# Tuning an antibody Fv against an ArsR family regulator

The target is an ArsR family transcriptional regulator from Chloroflexota.

Target sequence: MPIYEYRQVNMRDLIKVFKALSDENRLRILNLLLLRECCVCEVVQVLGISQTRVSRSLSQLYDAGLLDRRSEGLWNIYTLSSHLTDDYRNLIVKAVEQALSNNPIAVNDRKQLAQSKRLCPSAAGIKAAQFNPANSSCS

Starting Fv: VH: QVQLVQSGAEVKKPGASVKVSCKAFGYTFTGYNMHWVRQAPGQGLEWVGWINPKYGVTKYAQKFQGRVTMTRDTSISTAYMELSRLRSDDTAVYYCARAIKPFNFRIIAVWGQGTMVTVSS VL: DIQMTQSPSSVSASVGDRVTIACRASQDIRDKLNWYQQRPGKAPQLLIYAADKLQSGVPSRFSGSGSGTDFTLTINSLQPEDFATYYCQQDFSYPYTFGGGTKLEIK

A model of the two together, with the target as the first chain:
Amino acid sequence: MPIYEYRQVNMRDLIKVFKALSDENRLRILNLLLLRECCVCEVVQVLGISQTRVSRSLSQLYDAGLLDRRSEGLWNIYTLSSHLTDDYRNLIVKAVEQALSNNPIAVNDRKQLAQSKRLCPSAAGIKAAQFNPANSSCS
Amino acid sequence: QVQLVQSGAEVKKPGASVKVSCKAFGYTFTGYNMHWVRQAPGQGLEWVGWINPKYGVTKYAQKFQGRVTMTRDTSISTAYMELSRLRSDDTAVYYCARAIKPFNFRIIAVWGQGTMVTVSS
Amino acid sequence: DIQMTQSPSSVSASVGDRVTIACRASQDIRDKLNWYQQRPGKAPQLLIYAADKLQSGVPSRFSGSGSGTDFTLTINSLQPEDFATYYCQQDFSYPYTFGGGTKLEIK
């Protein structure tokens, strides 16, 4: 593996990363995103906390430079940042993965993600409706 | 010395299945996603999907959903792609290709030599 | 699916020339654009990732630019070994899609 050349890391950015990761729910979210990209609704299904709290947690991880996001139809999709490739944050994420490898909560969360489904938001708030993967639509 | 070595060429009839293997050398197999990309003769490249070999999680292009299965055997550092219900338009060279870095699932950097799959009656 | 349109489909140039290949995405893909070189009979090789980042081992005569929907691969001082087909590819959203390719022929 070639050695990464890191840009100079300022202390405030580094603190922001550690603050973003100093929370059980945000560690659980990062653990899910190690497997694949997720929409907000899939994270809600696994963590079992409110969508508002999930969205805030995802934004905090995003603001720390750990995630990328995009809109895809009705969903906001989050994934690990492609800019981690040449960034010290890659090493921090790897440390979290190793620490959580056999953690009972993290193991169960990975299993629950396999059973999660992308759900359609409702007009009056987030009310689950079954996504129809055959035609990429909500009913 | 990162290298991906694929199984040999295959000739299949329509309706059959094919399973292509990709053995990884020179790196920690479970640390990087493995992509599969195909190229019909004289044509461009088409992404089929990826597998996360540590967790076994897969993502397939919708076009192949229901016909493709990606698996791996971590004990021998080998990824597999199986394509079922073959049609003549599945004739292509199939490449396995490793992601550029751990946790960067998207950027494809290291390619196998390719496996020609020919589907003809 | 995000369509990737390359132009030109082929180009003929002399050694030493500067060659520019364009790639357009059907929607905003930010900087999530990669460039590959495929020599005849060989597997593709990564040249540029994240629109403008040069892959390790790739000569500095290759460069990429652009963001959003319009992207460019530039080869400065074309060499004989640069005879190949070049593909752009987006990794913004699934399925990851490739451009149709640009065949570079050396006069």

All structures and binding outcomes here come from computation, not from experiments.

## Heavy CDR-H3 and CDR-H2

Round 1 pairs heavy F103P with light Q55A (numbering is sequential along each chain). Heavy F103 lies against target L34, L80, V93, K94 and E97, while light Q55 has no stable contact. The variant ranks far worse than the start, and both replacements are dropped. No reliable bound structure emerges. Proline removes an aromatic ring and constrains the loop, which makes it the likelier cause, but the two changes are not tested separately.

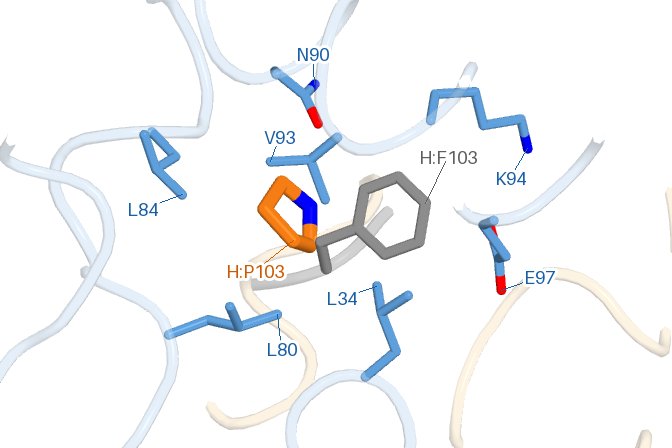
Heavy F103P among target L34, L80, V93 and E97, with the old side chain gray, the new one orange and target residues blue. In every panel, a dashed line is a polar contact in that particular model; the text follows the consensus of the predictions, so the two can differ.

Round 2 tries heavy Y55K. This CDR-H2 tyrosine rests on target L35 and R110 and hydrogen bonds to target E97. Computed binding goes down sharply, so the tyrosine stays. The complex cannot be modelled with confidence. A flexible lysine probably cannot reproduce the ring's packing, and it would bring positive charge close to target R110.

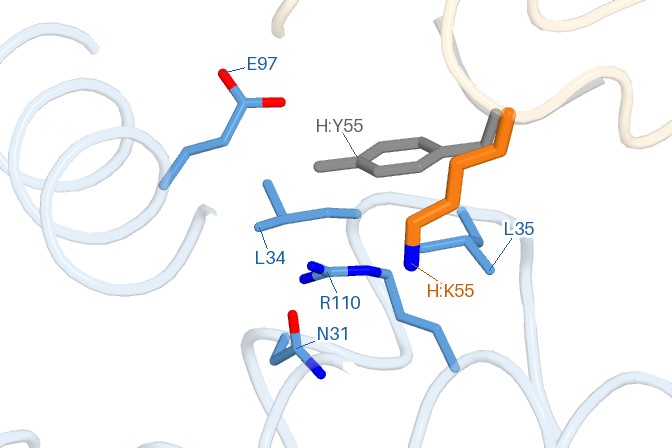
Heavy Y55K, laid onto the earlier design's pose, beside target L35, E97 and R110.

Round 3 makes heavy K101A, at a CDR-H3 lysine that touches target T85. The predicted effect is positive, and this becomes the best design so far. Alanine still touches target T85, and heavy F103 now reaches target N90, although the light chain loses hydrogen bonds to target H83 and D86. The contacts do not clearly explain the gain; perhaps a long, charged side chain is a burden where a methyl group suffices.

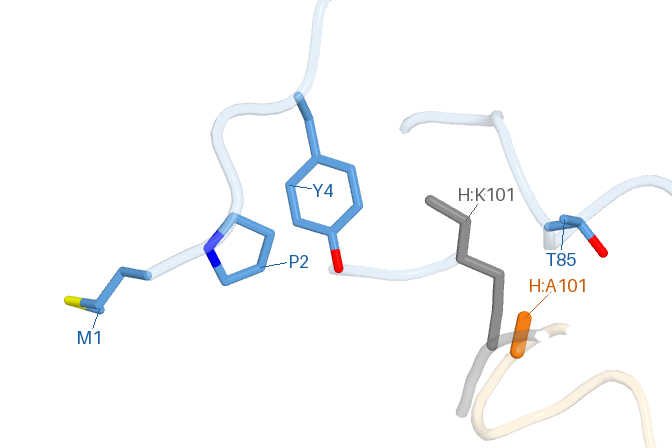
Heavy K101A with target T85, M1, P2 and Y4.

Round 4 adds a hydroxyl through heavy F103Y. At this stage the phenylalanine contacts target L34, L80, L84, N90, V93 and K94. The design ranks higher, and heavy Y103 is carried forward with heavy A101. Tyrosine keeps most of that packing and hydrogen bonds to target E97. It likely suits a hydrophobic patch with an acidic rim: the ring covers the nonpolar surface while the hydroxyl meets the carboxylate.

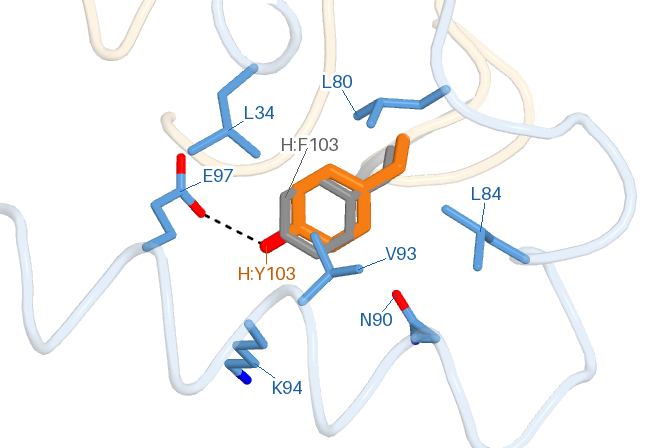
Heavy F103Y among target L34, L80, V93 and E97.

## Light CDR-L3

Round 5 tests light F92Y, where phenylalanine leans on target R70 and hydrogen bonds to it through its own backbone. The replacement is predicted to be harmless but brings no clear benefit, and it is not kept. Tyrosine makes the same contacts, suggesting that its hydroxyl finds no useful partner. Elsewhere, light K32 gains a salt bridge to target D68.

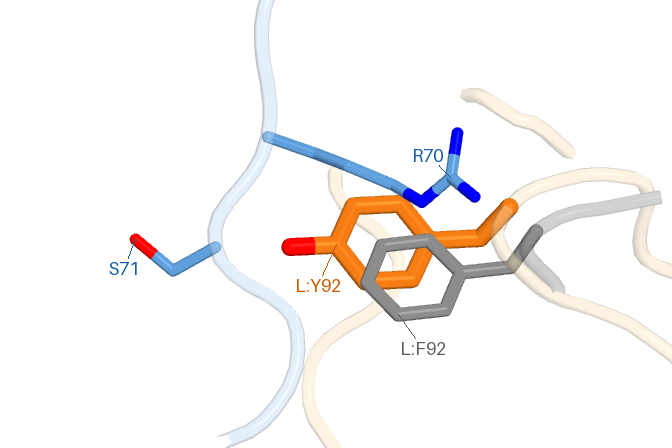
Light F92Y next to target R70 and S71.

## The surface around target L34, L35 and E97

Round 6 introduces heavy Y55P. In the best design so far, this tyrosine contacts target L34, L35 and R110 and hydrogen bonds to target E97. The result ranks far lower and is discarded. Its placement on the target is uncertain, but proline offers neither an aromatic face nor a hydroxyl, and it may distort CDR-H2.

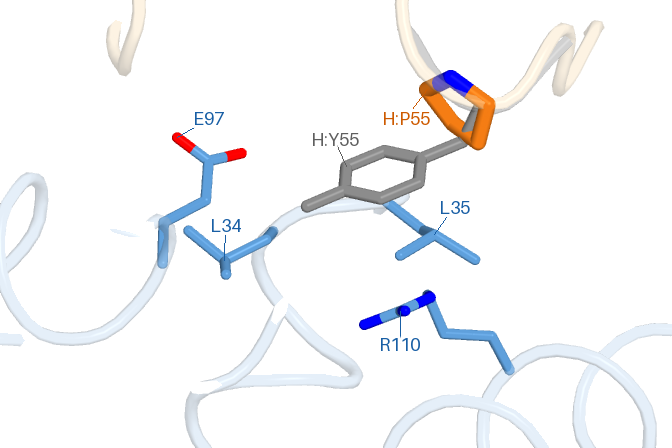
Heavy Y55P, overlaid on the earlier design's pose, near target L34, L35, E97 and R110.

Round 7 combines heavy A101G and Y103F. The alanine touches target T85, and the tyrosine covers the patch around target L34, L80 and V93 while bonding to E97. Computed binding goes down, so neither is adopted. Glycine makes no lasting contact. Phenylalanine still packs but cannot hydrogen bond to target E97, and heavy Y55 loses its bond there too. Round 4 suggests that the missing hydroxyl contributes; glycine's share is unknown.

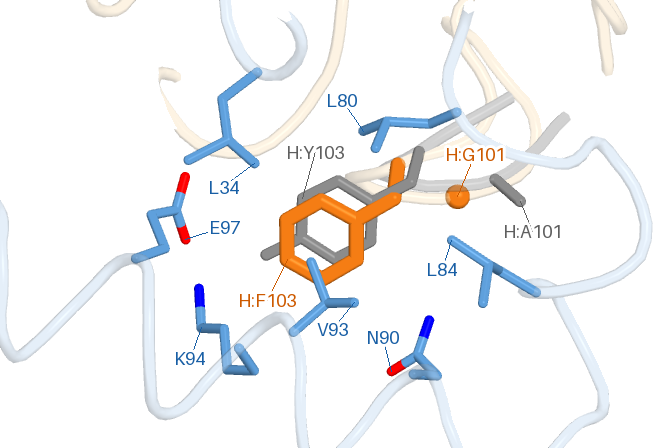
Heavy Y103F and A101G, with target L34, L80, V93 and E97.

Round 8 lengthens a CDR-H2 side chain with heavy V57L. The valine sits against target L35 and R36. The change is predicted to be very harmful, and valine remains. Leucine keeps target L35 but trades R36 for A114. Heavy N52 loses its hydrogen bond to the target L34 backbone, and heavy K54 and Y55 each lose some packing. The extra bulk seems to displace the loop, at a cost that new contacts elsewhere do not repay.

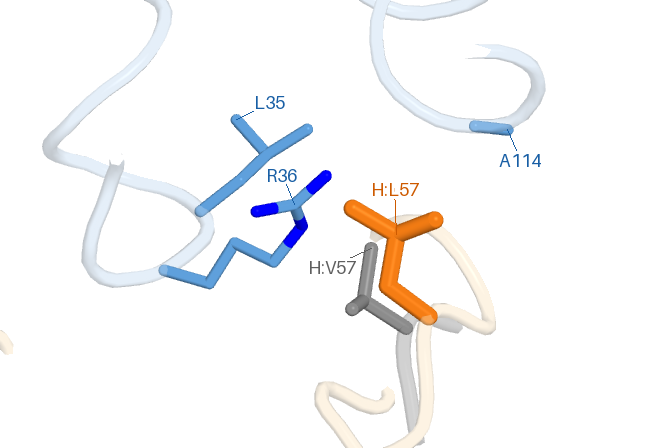
Heavy V57L beside target L35, R36 and A114.

Round 9 brings together heavy Y55R and light S93G. The tyrosine spans target L34, L35, E97 and R110, whereas the serine only grazes target R70 and E72. The pair ranks much worse and is set aside. There is no trustworthy pose to inspect. Arginine plausibly shares the problems of lysine in round 2, though the glycine could also contribute.

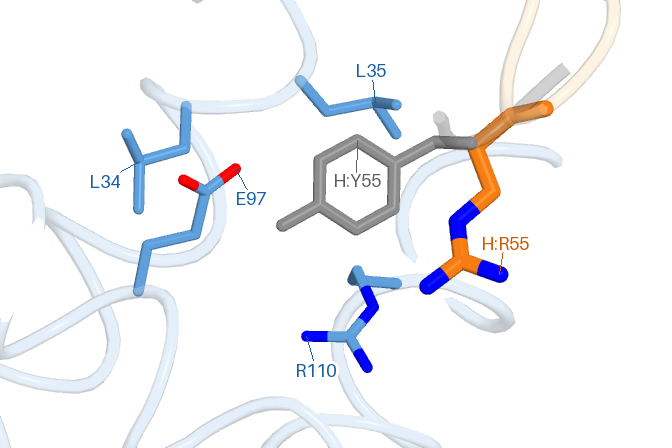
Heavy Y55R near target L34, L35, E97 and R110.

Round 10 applies heavy Y55F and Y103G, changing tyrosines that both touch target L34 and hydrogen bond to target E97. The predicted effect is strongly negative, and both tyrosines stay. The bound arrangement is unresolved. Removing the whole side chain at heavy 103 would be expected to leave a gap, so this round cannot show whether heavy 55 tolerates phenylalanine.

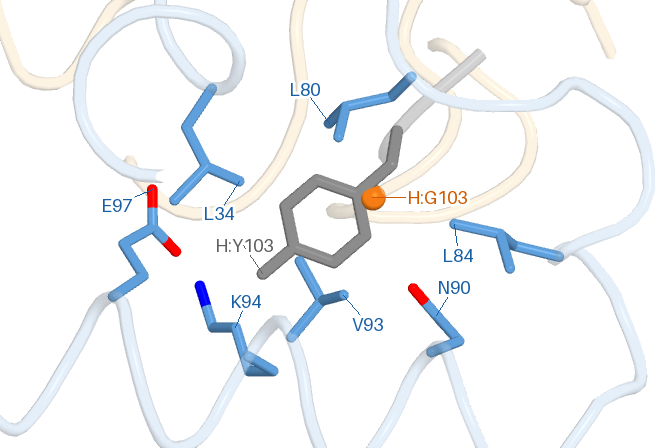
Heavy Y103G among target L34, L80, V93 and E97.

Round 11 makes heavy Y103V alone, replacing the ring that contacts target L34, L80, N90, V93 and K94 and bonds to E97. It ranks lower and is not retained. Valine touches target L84, N90 and V93, and heavy N52 loses its hydrogen bonds to the target backbone. Valine is hydrophobic but apparently too short to span the patch.

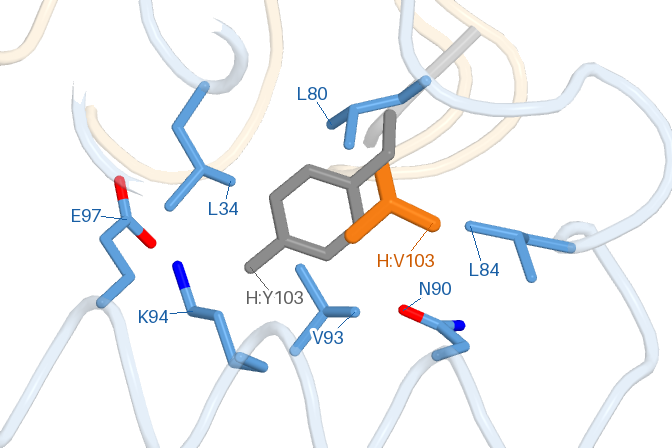
Heavy Y103V with target L34, L80, L84, N90, V93 and E97.

## The region around target L80 and S82

Round 12 couples heavy F105I with light K32E. The phenylalanine nestles against target L34, R36 and L80, and the lysine is in marginal contact with target D68 and S82. Together they are predicted to be harmful, leaving the best design so far unchanged. Isoleucine merely brushes target T79, and glutamate finds no consistent partner. Lost aromatic packing, repulsion from target D68, or both could be responsible.

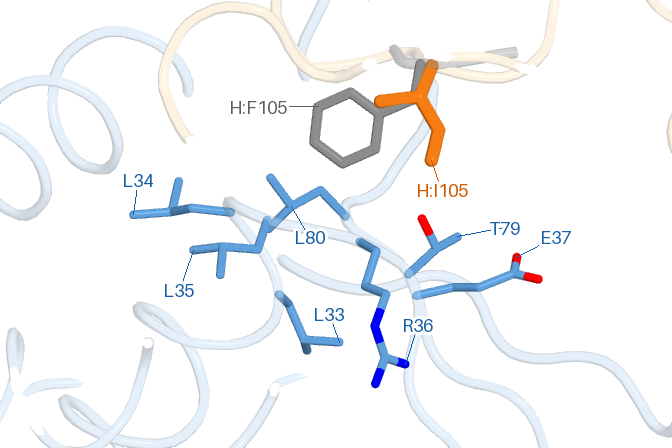
Heavy F105I near target L34, R36, T79 and L80.

Round 13 tries heavy N104V and R106K. The asparagine only skims target S82 and T85, and the arginine lies near the similarly charged target R70. Computed binding goes up, and both replacements are carried forward. Valine packs against target S82, L84 and T85, while lysine lightly touches target S82. The backbone of heavy P102 now hydrogen bonds to target N90, and light K32 forms a salt bridge with target D68. Better packing and reduced repulsion are both plausible, but their contributions cannot be separated.

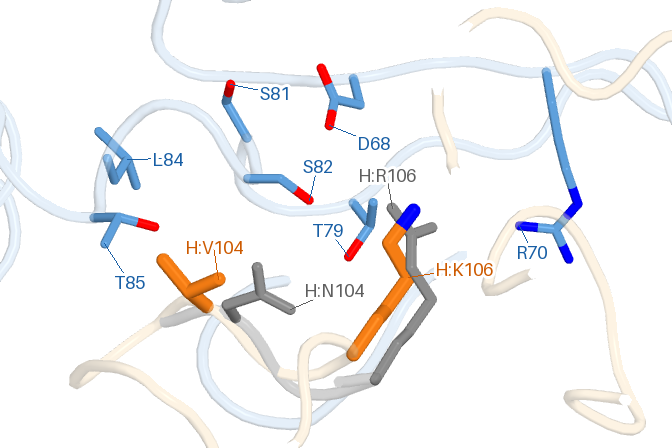
Heavy N104V and R106K with target D68, R70, S82, L84 and T85.

## Heavy chain contacts near target E97 and T85

Round 14 tests heavy Y55I, at the tyrosine that still contacts target L34, L35 and R110 and bonds to E97. This design ranks far worse and is dropped. Isoleucine retains only target L35, and neighboring heavy W50, N52 and K54 lose contacts as well. The tyrosine appears to help seat all of CDR-H2, which hydrophobicity alone does not achieve.

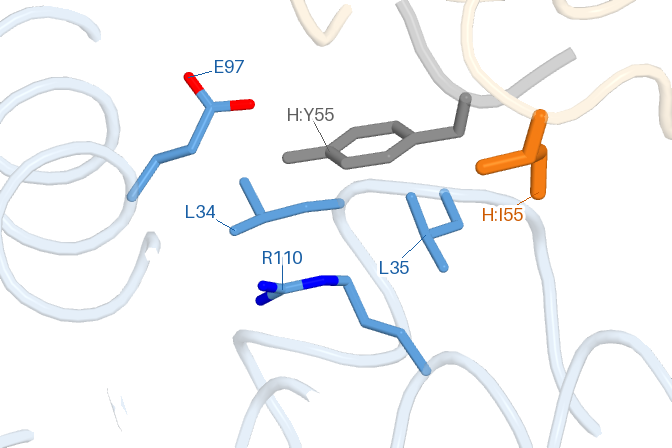
Heavy Y55I beside target L34, L35, E97 and R110.

Round 15 combines heavy A101F and Y103L. The alanine rests on target T85, and the tyrosine stretches from target L34 and L80 to N90 and E97. The predicted effect is negative, so neither is kept. Phenylalanine reaches target T85 and D86. Leucine holds target L34, L80, V93 and K94 but loses N90 and E97. That fits the earlier preference for tyrosine, although added bulk at heavy 101 may also matter.

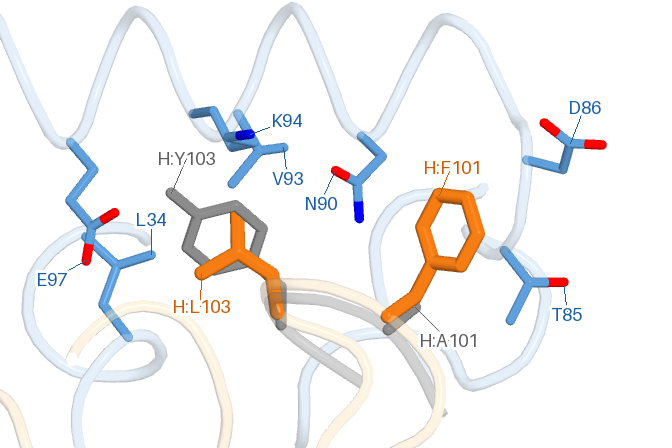
Heavy Y103L and A101F with target L34, T85, D86, V93 and E97.

## The whole interface

The overall best design comes from round 13 and carries heavy K101A, F103Y, N104V and R106K. It ranks far better than the start, and its interface is predicted with confidence.

Final Fv: VH: QVQLVQSGAEVKKPGASVKVSCKAFGYTFTGYNMHWVRQAPGQGLEWVGWINPKYGVTKYAQKFQGRVTMTRDTSISTAYMELSRLRSDDTAVYYCARAIAPYVFKIIAVWGQGTMVTVSS VL: DIQMTQSPSSVSASVGDRVTIACRASQDIRDKLNWYQQRPGKAPQLLIYAADKLQSGVPSRFSGSGSGTDFTLTINSLQPEDFATYYCQQDFSYPYTFGGGTKLEIK

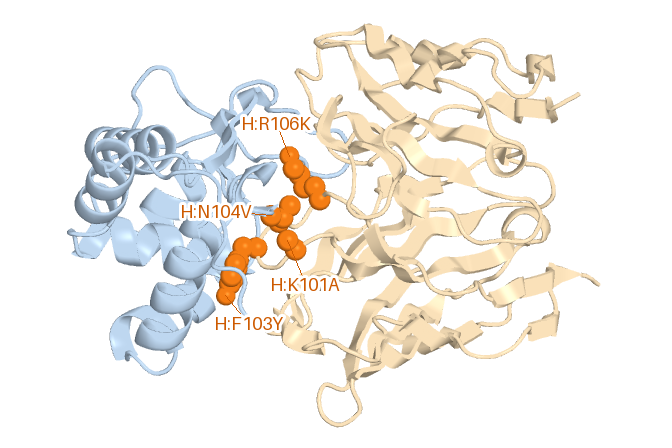
The whole final complex, with the target pale blue, the binder pale orange and side chains that differ from the start as orange spheres.

The predictions favor tyrosines at heavy 55 and 103, with their rings on the hydrophobic surface around target L34, L35 and L80 and their hydroxyls directed at target E97. Heavy K54 adds a salt bridge to the same glutamate. Around this core they favor valine at heavy 57, alanine at heavy 101 and, as a pair, heavy V104 and K106. They also support keeping the aromatic heavy F105 on target L34 and L80 and the positive light K32 by target D68, although these are only changed together.

The clearest things to avoid are lysine, proline or isoleucine at heavy 55 and leucine at heavy 57. Every variant lacking an aromatic ring at heavy 103 also ranks lower, though only valine is tested there alone.